# Nanobody mutations against a Lactobacillaceae thiamine diphosphokinase

The target is thiamine diphosphokinase from Lactobacillaceae: MKRVNLLAGGPIEQWAPELQKPTQITGQWVTADRGTWRLLQKGIVPTVAVGDFDSLTPAERQQVQEQVGDIRAVQAEKDETDTQLALSIALEELAADQVVIYGATGGRLDHFLANLFMPLEERFKPFLNRLEMRDSQNTIRFYLPGDYQIAKEVDKKYLAFIPLTPTTDLNLIDEKYPLHHFDTEVPISWASNEFIGATGRFNFKTGIVAVIQSTD

The starting nanobody, numbered sequentially along its chain: QVQLVESGGGLVQAGGSLRLSCAASGRTFSLRAMGWFRQAQGKEREFVATIFMLSRSAYYTNSVKGRFTISRDDATNTVYLQMNSLKPEDTAIYYCAAESTENRGTHKDPDSYDYWGQGTQVTVSS

In silico complex, binder last:
């Protein structure tokens, strides 16, 4: 199973705790925007860096160019972000079975929403079950229709099920607050649920569901 | 469950141009890469060019860089190979190939490609 880590440009204050020692995180790295400079400052050279680095000083940019062997830039007229291109490279060119996305939350809400909706794009939808977003409080995973057993993360108290699209027959089977045969035409957050034990089971027939494990 | 249909081959004089087309049908959302291989008489099939479906990155064998351009039309699921400044050594059967998203192989290895077209002949006369 091949893990690729994607570090986007969100604020350091929202980083998952493991980013204090990112050398202990397994997998290759792809970076976007300010994530490139920040990862280099932690002593890790990304396999691919995406961005034009206009916000860096000339000396910093030279250091990026000297250290990173593969630098990509989104063309100004293309309708995609650096994070979208980084995700494409991770999934296709690095052949990731799992992409763990850091730096996708915090700061401006419109940036967060763009990142949250990225798995819903037609081009990424076939891969959405490979995607995980992590920050200081949250782990977000995405699911296509099916029947799933998910494991509780040790430090996460809360569990939320969020239909992001029209969804049919959502069942939360052995969580603290069960749900049976739920249908919705609009997004809704079934927030503040909890695991009863070490695992929880859920299923649904149509739609795309995000599952968030979180803590205060 | 992907079918590939090539077109655009033919006879052309050295220095000329041809444009090959490969139309993909079926479960095309399951494709990671599409590309072109060629086989000259008496030789093994060799990599020519490939394009990745999401990143749109294009890769070429050294002998065609600067002369050939691979591109994709997302609306029609068609990949093109624009071949300029053709040389007699470009004479070969050109095969379109597609790689499944489930494949983890290298894009230059023909064994990494799950679907193949029937091939189209390109002949470059001196």
């Amino acid at each position: 199973m091949k893990r690729v880590n994607l570090l986007a440009g969100g604020p350091i204050e929202q980083w998952a705790p493991e980013l204090q020692k990112p050398t202990q995180i397994t997998g290759q790295w792809v970076t976007a925007d300010r994530g490139t400079w920040r990862l280099l400052q932690k002593g890790i050279v990304p396999t691919v860096a995406v961005g034009d680095f206009d916000s860096l000083t000339p000396a910093e940019r030279q250091q990026v160019q000297e250290q990173v062997g593969d630098i990509r830039a989104v063309q100004a007229e293309k309708d995609e972000t650096d994070t979208q291109l980084a995700l494409s490279i991770a999934l296709e060119e690095l052949a990731a079975d799992q992409v763990v996305i850091y730096g996708a939350t915090g700061g401006r809400l419109d940036h967060f929403l763009a990142n949250l909706f990225m798995p819903l794009e037609e081009r990424f939808k076939p891969f959405l079950n490979r995607l995980e977003m992590r920050d200081s409080q949250n782990t977000i995973r995405f699911y296509l229709p099916g029947d799933y057993q998910i494991a509780k993360e040790v430090d996460k108290k809360y569990l939320a099920f969020i239909p992001l699209t029209p969804t049919t027959d959502l069942n939360l089977i052995d969580e603290k607050y069960p749900l049976h045969h739920f249908d919705t035409e609009v997004p809704i957050s079934w927030a503040s649920n909890e695991f009863i034990g070490a695992t929880g089971r859920f299923n649904f027939k149509t739609g795309i569901v995000a599952v968030i494990q979180s803590t205060d | 469950q992907v079918q590939l249909v090539e077109s655009g081959g033919g006879l052309v004089q050295a220095g000329g141009s041809l444009r090959l087309s490969c139309a993909a049908s079926g479960r095309t959302f399951s494709l990671r890469a599409m590309g072109w291989f060629r086989q000259a008489q008496g030789k093994e099939r060799e990599f020519v060019a490939t394009i990745f479906m999401l990143s749109r990155s294009a890769y070429y064998t050294n002998s065609v860089k600067g002369r050939f351009t691979i591109s994709r039309d997302d609306a029609t699921n068609t990949v093109y190979l624009q071949m300029n400044s053709l040389k007699p050594e470009d004479t070969a059967i050109y095969y379109c190939a597609a790689e499944s998203t489930e494949n983890r192989g290298t894009h230059k290895d023909p064994d990494s490609y799950d679907y193949w077209g029937q091939g189209t002949q390109v002949t470059v006369s001196s």

All structures here are computed, and each mutation's effect is inferred from the modelled interface rather than measured.

## Candidate 1: R32L

R32L, in the nanobody's CDR1, is predicted to impair binding severely relative to the starting design, our first reference. R32 hydrogen-bonds to the backbone of target E92, which a leucine side chain cannot do. The mutant cannot be placed reliably, suggesting that this bond helps anchor the complex.

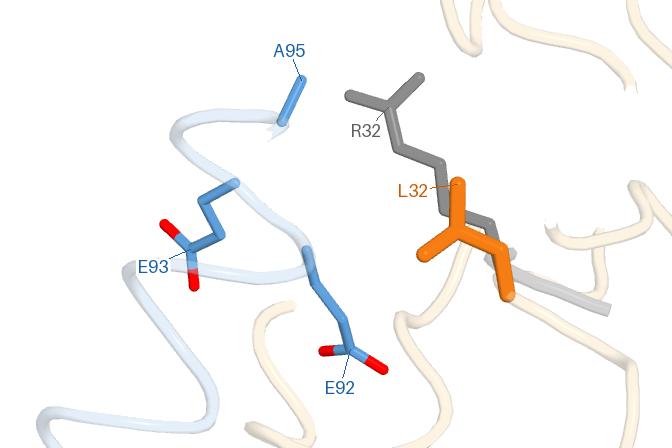
R32L near target E92, E93 and A95, with the old side chain gray, the new one orange and target residues blue. These views use one predicted model apiece and draw its polar contacts as dashes; the description keeps to bonds found in a majority of the models.

## Candidate 2: R104W

The calculation strongly disfavors R104W in CDR3. The arginine rests against target A95 and forms a salt bridge with D97, despite lying near the target's positive R130. Tryptophan offers bulk without charge, and the lost ion pair may explain why no dependable binding mode emerges.

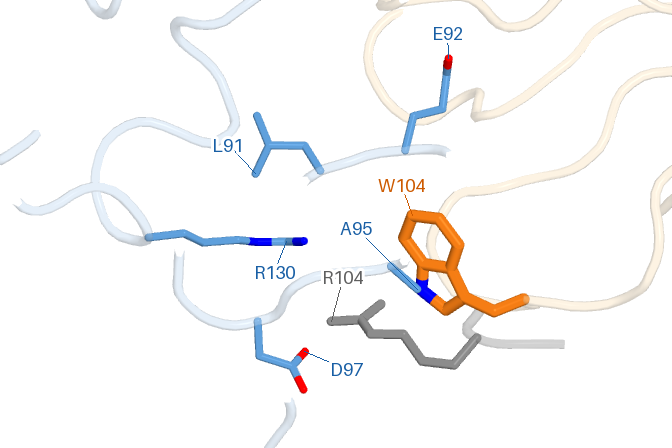
R104W with target L91, E92, A95, D97 and R130.

## Candidate 3: F52E

F52E in CDR2 is expected to reduce affinity sharply. The phenylalanine ring lies against target E92 and E93, whose side chains have nonpolar stems as well as charged tips. Glutamate removes that ring and adds a likely repulsive charge, and the docking becomes uncertain. The starting design remains the reference.

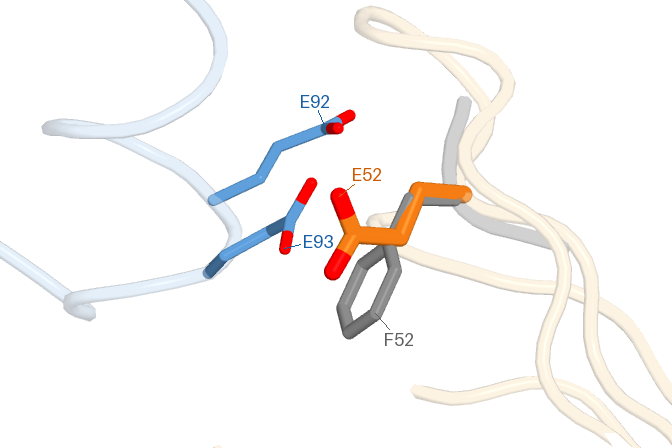
F52E laid onto the earlier design's pose, beside target E92 and E93.

## Candidate 4: L54V, S55A and T101I

Combining L54V and S55A in CDR2 with T101I in CDR3 is predicted to improve binding. V54 retains leucine's contacts with target S88, E92, R123 and F124 but loses F127. A55 gives up serine's hydrogen bond to target E93, stays against S88 and gains I89. Both positions keep their backbone hydrogen bonds to E92.

Threonine at 101 contacted target F127, whereas isoleucine also reaches P126 and makes a backbone hydrogen bond to R130. Better nonpolar packing is a plausible explanation, although this comparison cannot credit any single mutation. The triple mutant becomes the reference.

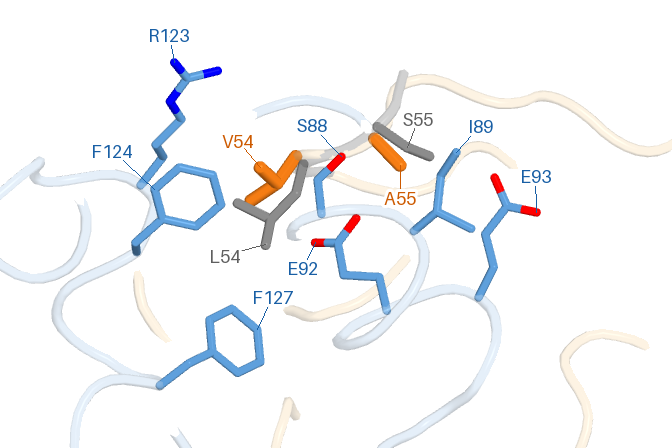
L54V and S55A among target S88, I89, E92, E93, R123, F124 and F127.

## Candidate 5: S57N

S57N in CDR2 is computed to be highly unfavorable. The reference serine hydrogen-bonds to target R72, on a strand, and E93, on a helix. Asparagine can form hydrogen bonds too, yet it leaves the nanobody's placement unresolved, perhaps because its larger amide does not fit where the hydroxyl sits.

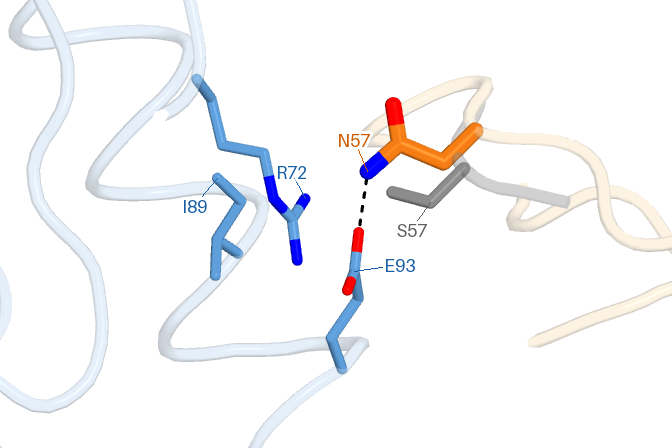
S57N with target R72, I89 and E93.

## Candidate 6: S57L

With S57L, predicted binding again deteriorates greatly. Leucine's side chain cannot replace the hydrogen bonds to target R72 and E93, and no trustworthy complex results. Since both polar and nonpolar replacements fare badly, the site probably needs serine's small size, its hydroxyl geometry or both. S57 stays.

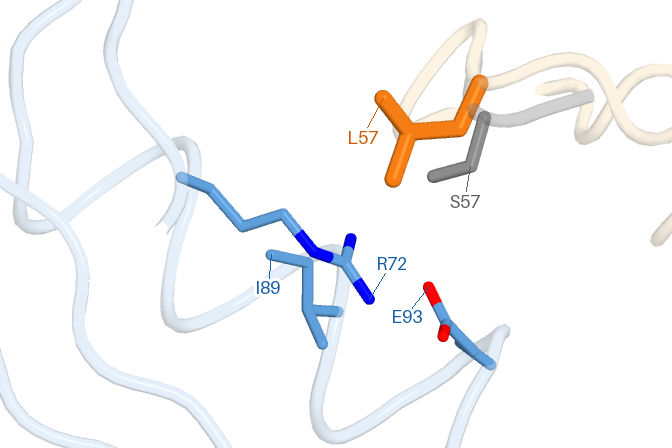
S57L with target R72, I89 and E93.

## Candidate 7: V54L

Restoring leucine through V54L is expected to enhance affinity. The longer side chain regains target F127 while preserving valine's contacts with S88, E92, R123 and F124. Nearby, nanobody A55 now meets target E93, and nanobody R56 meets target K78.

Extra reach seems useful here. The result also implies that candidate 4 gained from S55A, T101I or both, in spite of its valine. This design is the new reference.

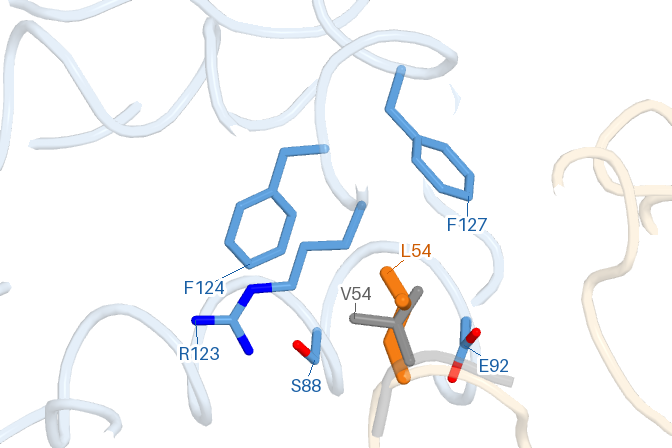
V54L among target S88, E92, R123, F124 and F127.

## Candidate 8: E102K

E102K in CDR3 is disfavored by the calculation and is not kept. Glutamate only grazes target R130, and lysine has no persistent contact with the target. Reversing the charge could turn a weak attraction to R130 into repulsion, though such a marginal contact is thin evidence.

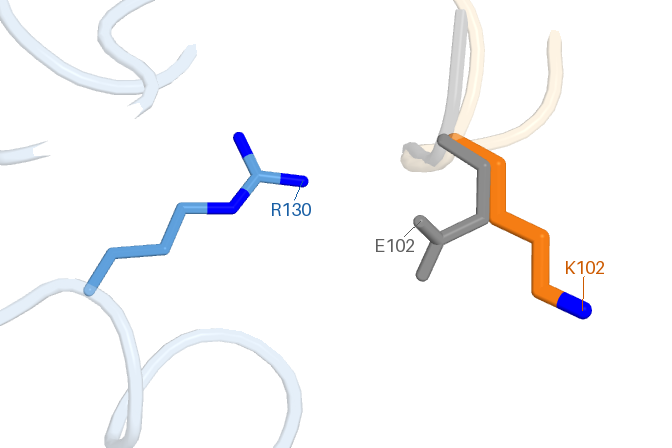
E102K near target R130.

## Candidate 9: R56K, E102Y and R104V

Together, R56K in CDR2 and E102Y and R104V in CDR3 are predicted to impair binding drastically. In the reference, R56 leans on target K78 despite their like charges, E102 skims R130, and R104 contacts A95 and salt-bridges to D97.

The mutant has no well-defined bound position. Losing the salt bridge is a reasonable suspect given R104W, but the three effects cannot be separated, and none of these mutations is retained.

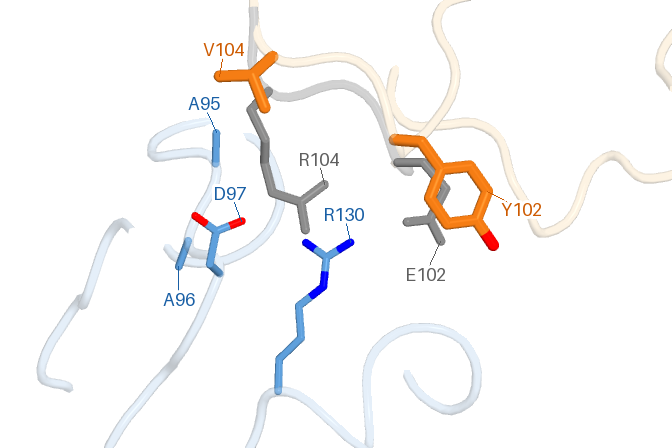
R104V and E102Y with target A95, A96, D97 and R130.

## Candidate 10: R104E

R104E alone is computed to be very unfavorable. The salt bridge to target D97 gives way to a pair of nearby negative charges, and the nanobody shifts on the target. Although an acid might seem to suit neighboring R130, every replacement tried so far is consistent with D97 being the more important partner. R104 stays.

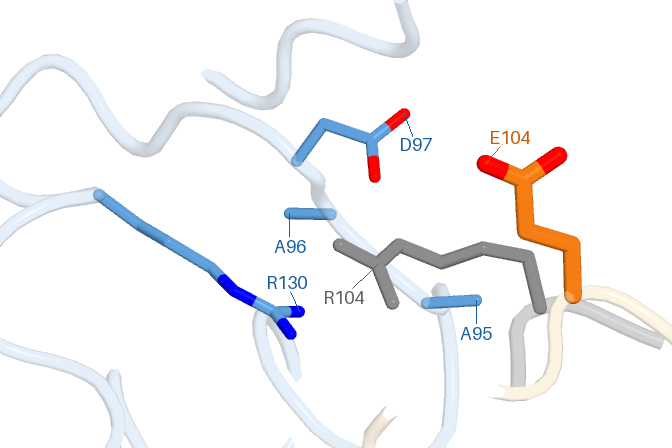
R104E with target A95, A96, D97 and R130.

## Candidate 11: E99I

The calculation favors E99I in CDR3. Neither glutamate nor isoleucine makes a lasting contact with the target, and nanobody L54 actually loses its contact with target F127, so the contacts do not explain the gain. An effect on the loop's shape or charge is possible. E99I is carried into the reference.

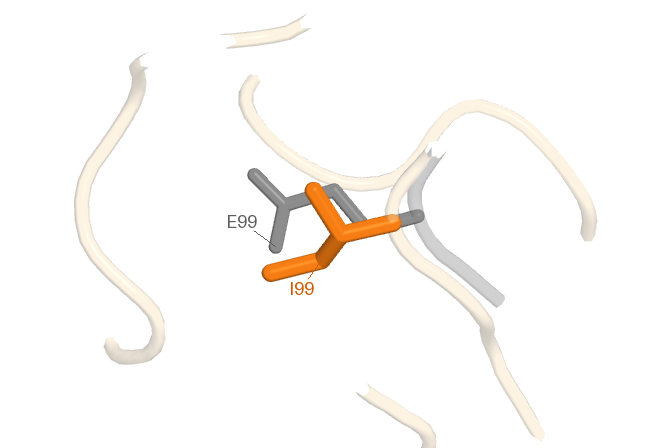
E99I, with no target residue close enough to be drawn.

## Candidate 12: F52N

A large drop in affinity is expected for F52N in CDR2. Asparagine replaces the ring that covers target E92 and E93, and the bound arrangement becomes unreliable. Because this side chain is neutral, repulsion alone cannot account for both results at 52. Loss of the broad aromatic surface fits both, and F52 stays.

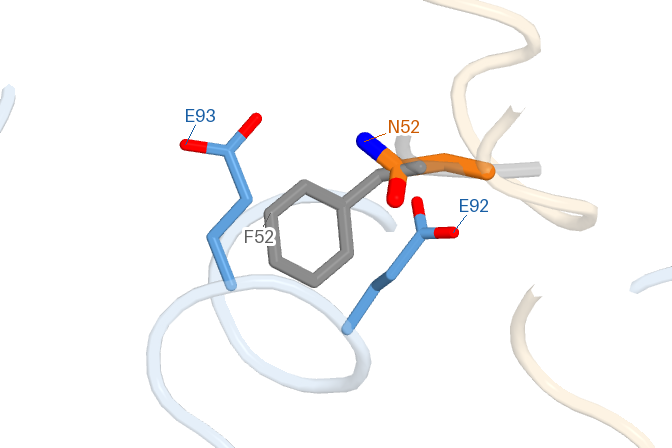
F52N beside target E92 and E93.

## Candidate 13: F29E

F29E in CDR1 leaves predicted binding essentially unchanged. Both side chains merely brush target P126, while nanobody L54 loses its contact with target S88. Tolerance of so different a residue suggests that position 29 is peripheral. The reference stands.

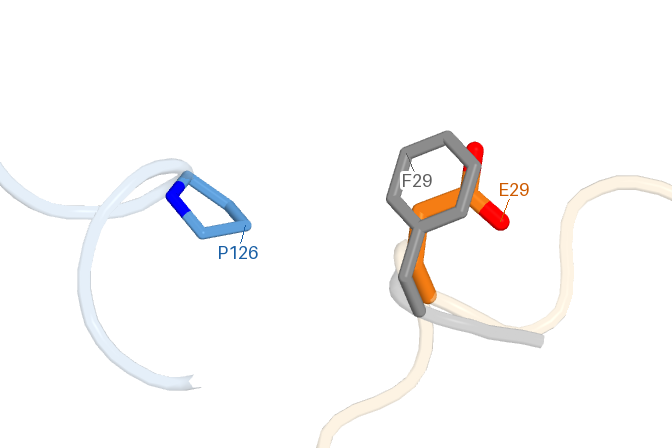
F29E near target P126.

## Candidate 14: L54R

L54R in CDR2 is computed to be about neutral. Arginine gives up leucine's contacts with target S88 and F124 but keeps E92 and R123, along with the backbone bond to E92. It also reaches F127, forms a salt bridge with E92 and hydrogen-bonds to the backbone of R123.

These gains apparently just offset the losses. Considering valine as well, length may matter more here than a purely hydrophobic side chain. The reference keeps leucine.

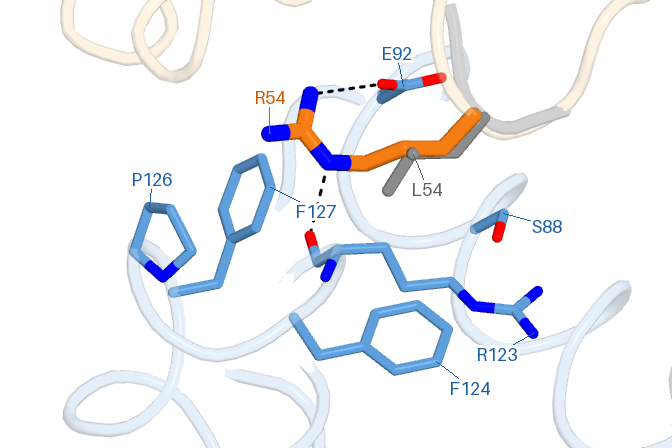
L54R among target S88, E92, R123, F124, P126 and F127.

## Candidate 15: T106D

No appreciable change in affinity is expected from T106D in CDR3. Neither residue engages the target consistently. Nanobody I101 loses its packing against target P126, and R104 its packing against D97, with no evident net cost. The mutation is not adopted.

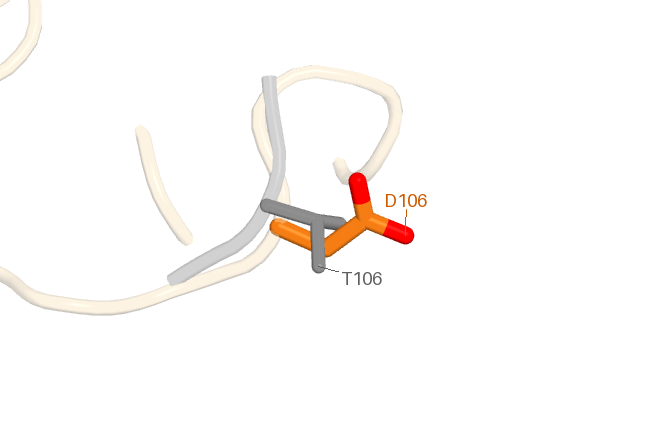
T106D, with no target residue close enough to be drawn.

## Candidate 16: F29L

The calculation is indifferent to F29L in CDR1. Leucine, like phenylalanine and glutamate, makes only glancing contact with target P126, reinforcing the impression that this position contributes little. F29 remains.

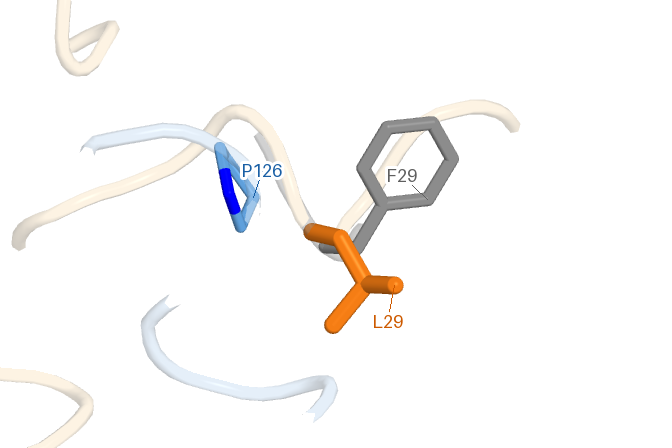
F29L near target P126.

## Candidate 17: I101L

I101L in CDR3 is predicted to impair binding. Leucine preserves the contact with target F127 and the backbone hydrogen bond to R130 but misses P126, as the original threonine did. The two isomers are similarly hydrophobic, so isoleucine's shape probably fits this helical patch better. I101 stays.

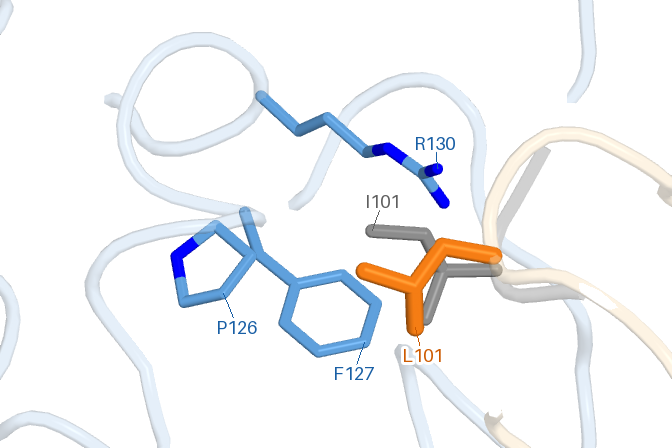
I101L with target P126, F127 and R130.

## The resulting design

The best design overall is candidate 11, which carries S55A, E99I and T101I. Its predicted binding is far better than that of the start, and its interface is modelled with confidence.

Its sequence is: QVQLVESGGGLVQAGGSLRLSCAASGRTFSLRAMGWFRQAQGKEREFVATIFMLARSAYYTNSVKGRFTISRDDATNTVYLQMNSLKPEDTAIYYCAAISIENRGTHKDPDSYDYWGQGTQVTVSS

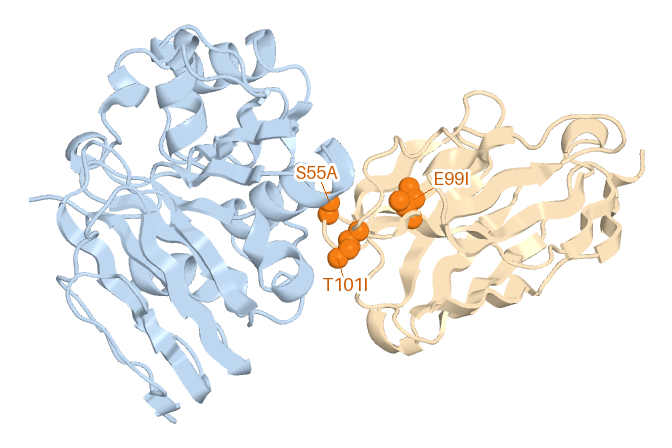
The final complex, with the target pale blue, the nanobody pale orange and side chains that differ from the start as orange spheres.

## What this target wants from a binder

The predictions favor a binder centered on the helix bearing target E92 and E93. Nanobody M53, L54 and A55 make backbone hydrogen bonds to E92, while R32 bonds to that residue's backbone. Keep an aromatic ring at 52 over both glutamates and a small hydroxyl at 57 for E93. Nanobody Y59 adds hydrogen bonds to target R72 and E93, and framework D74 pairs with target K78, though neither was varied.

Around this core, the calculation prefers a long side chain at 54, with leucine and arginine comparable, and isoleucine at 101 against target P126 and F127. Alanine suits 55 beside target S88 and I89, although its contribution was never isolated. Position 104 appears to need a positive charge for target D97. Isoleucine at 99 is favored without a direct contact, while 29 and 106 tolerate the changes tried.

The predictions argue most strongly against leucine at 32, polar replacements for F52, larger residues at 57 and loss of arginine at 104. Valine at 54, leucine at 101 and lysine at 102 carry smaller but clear computed penalties.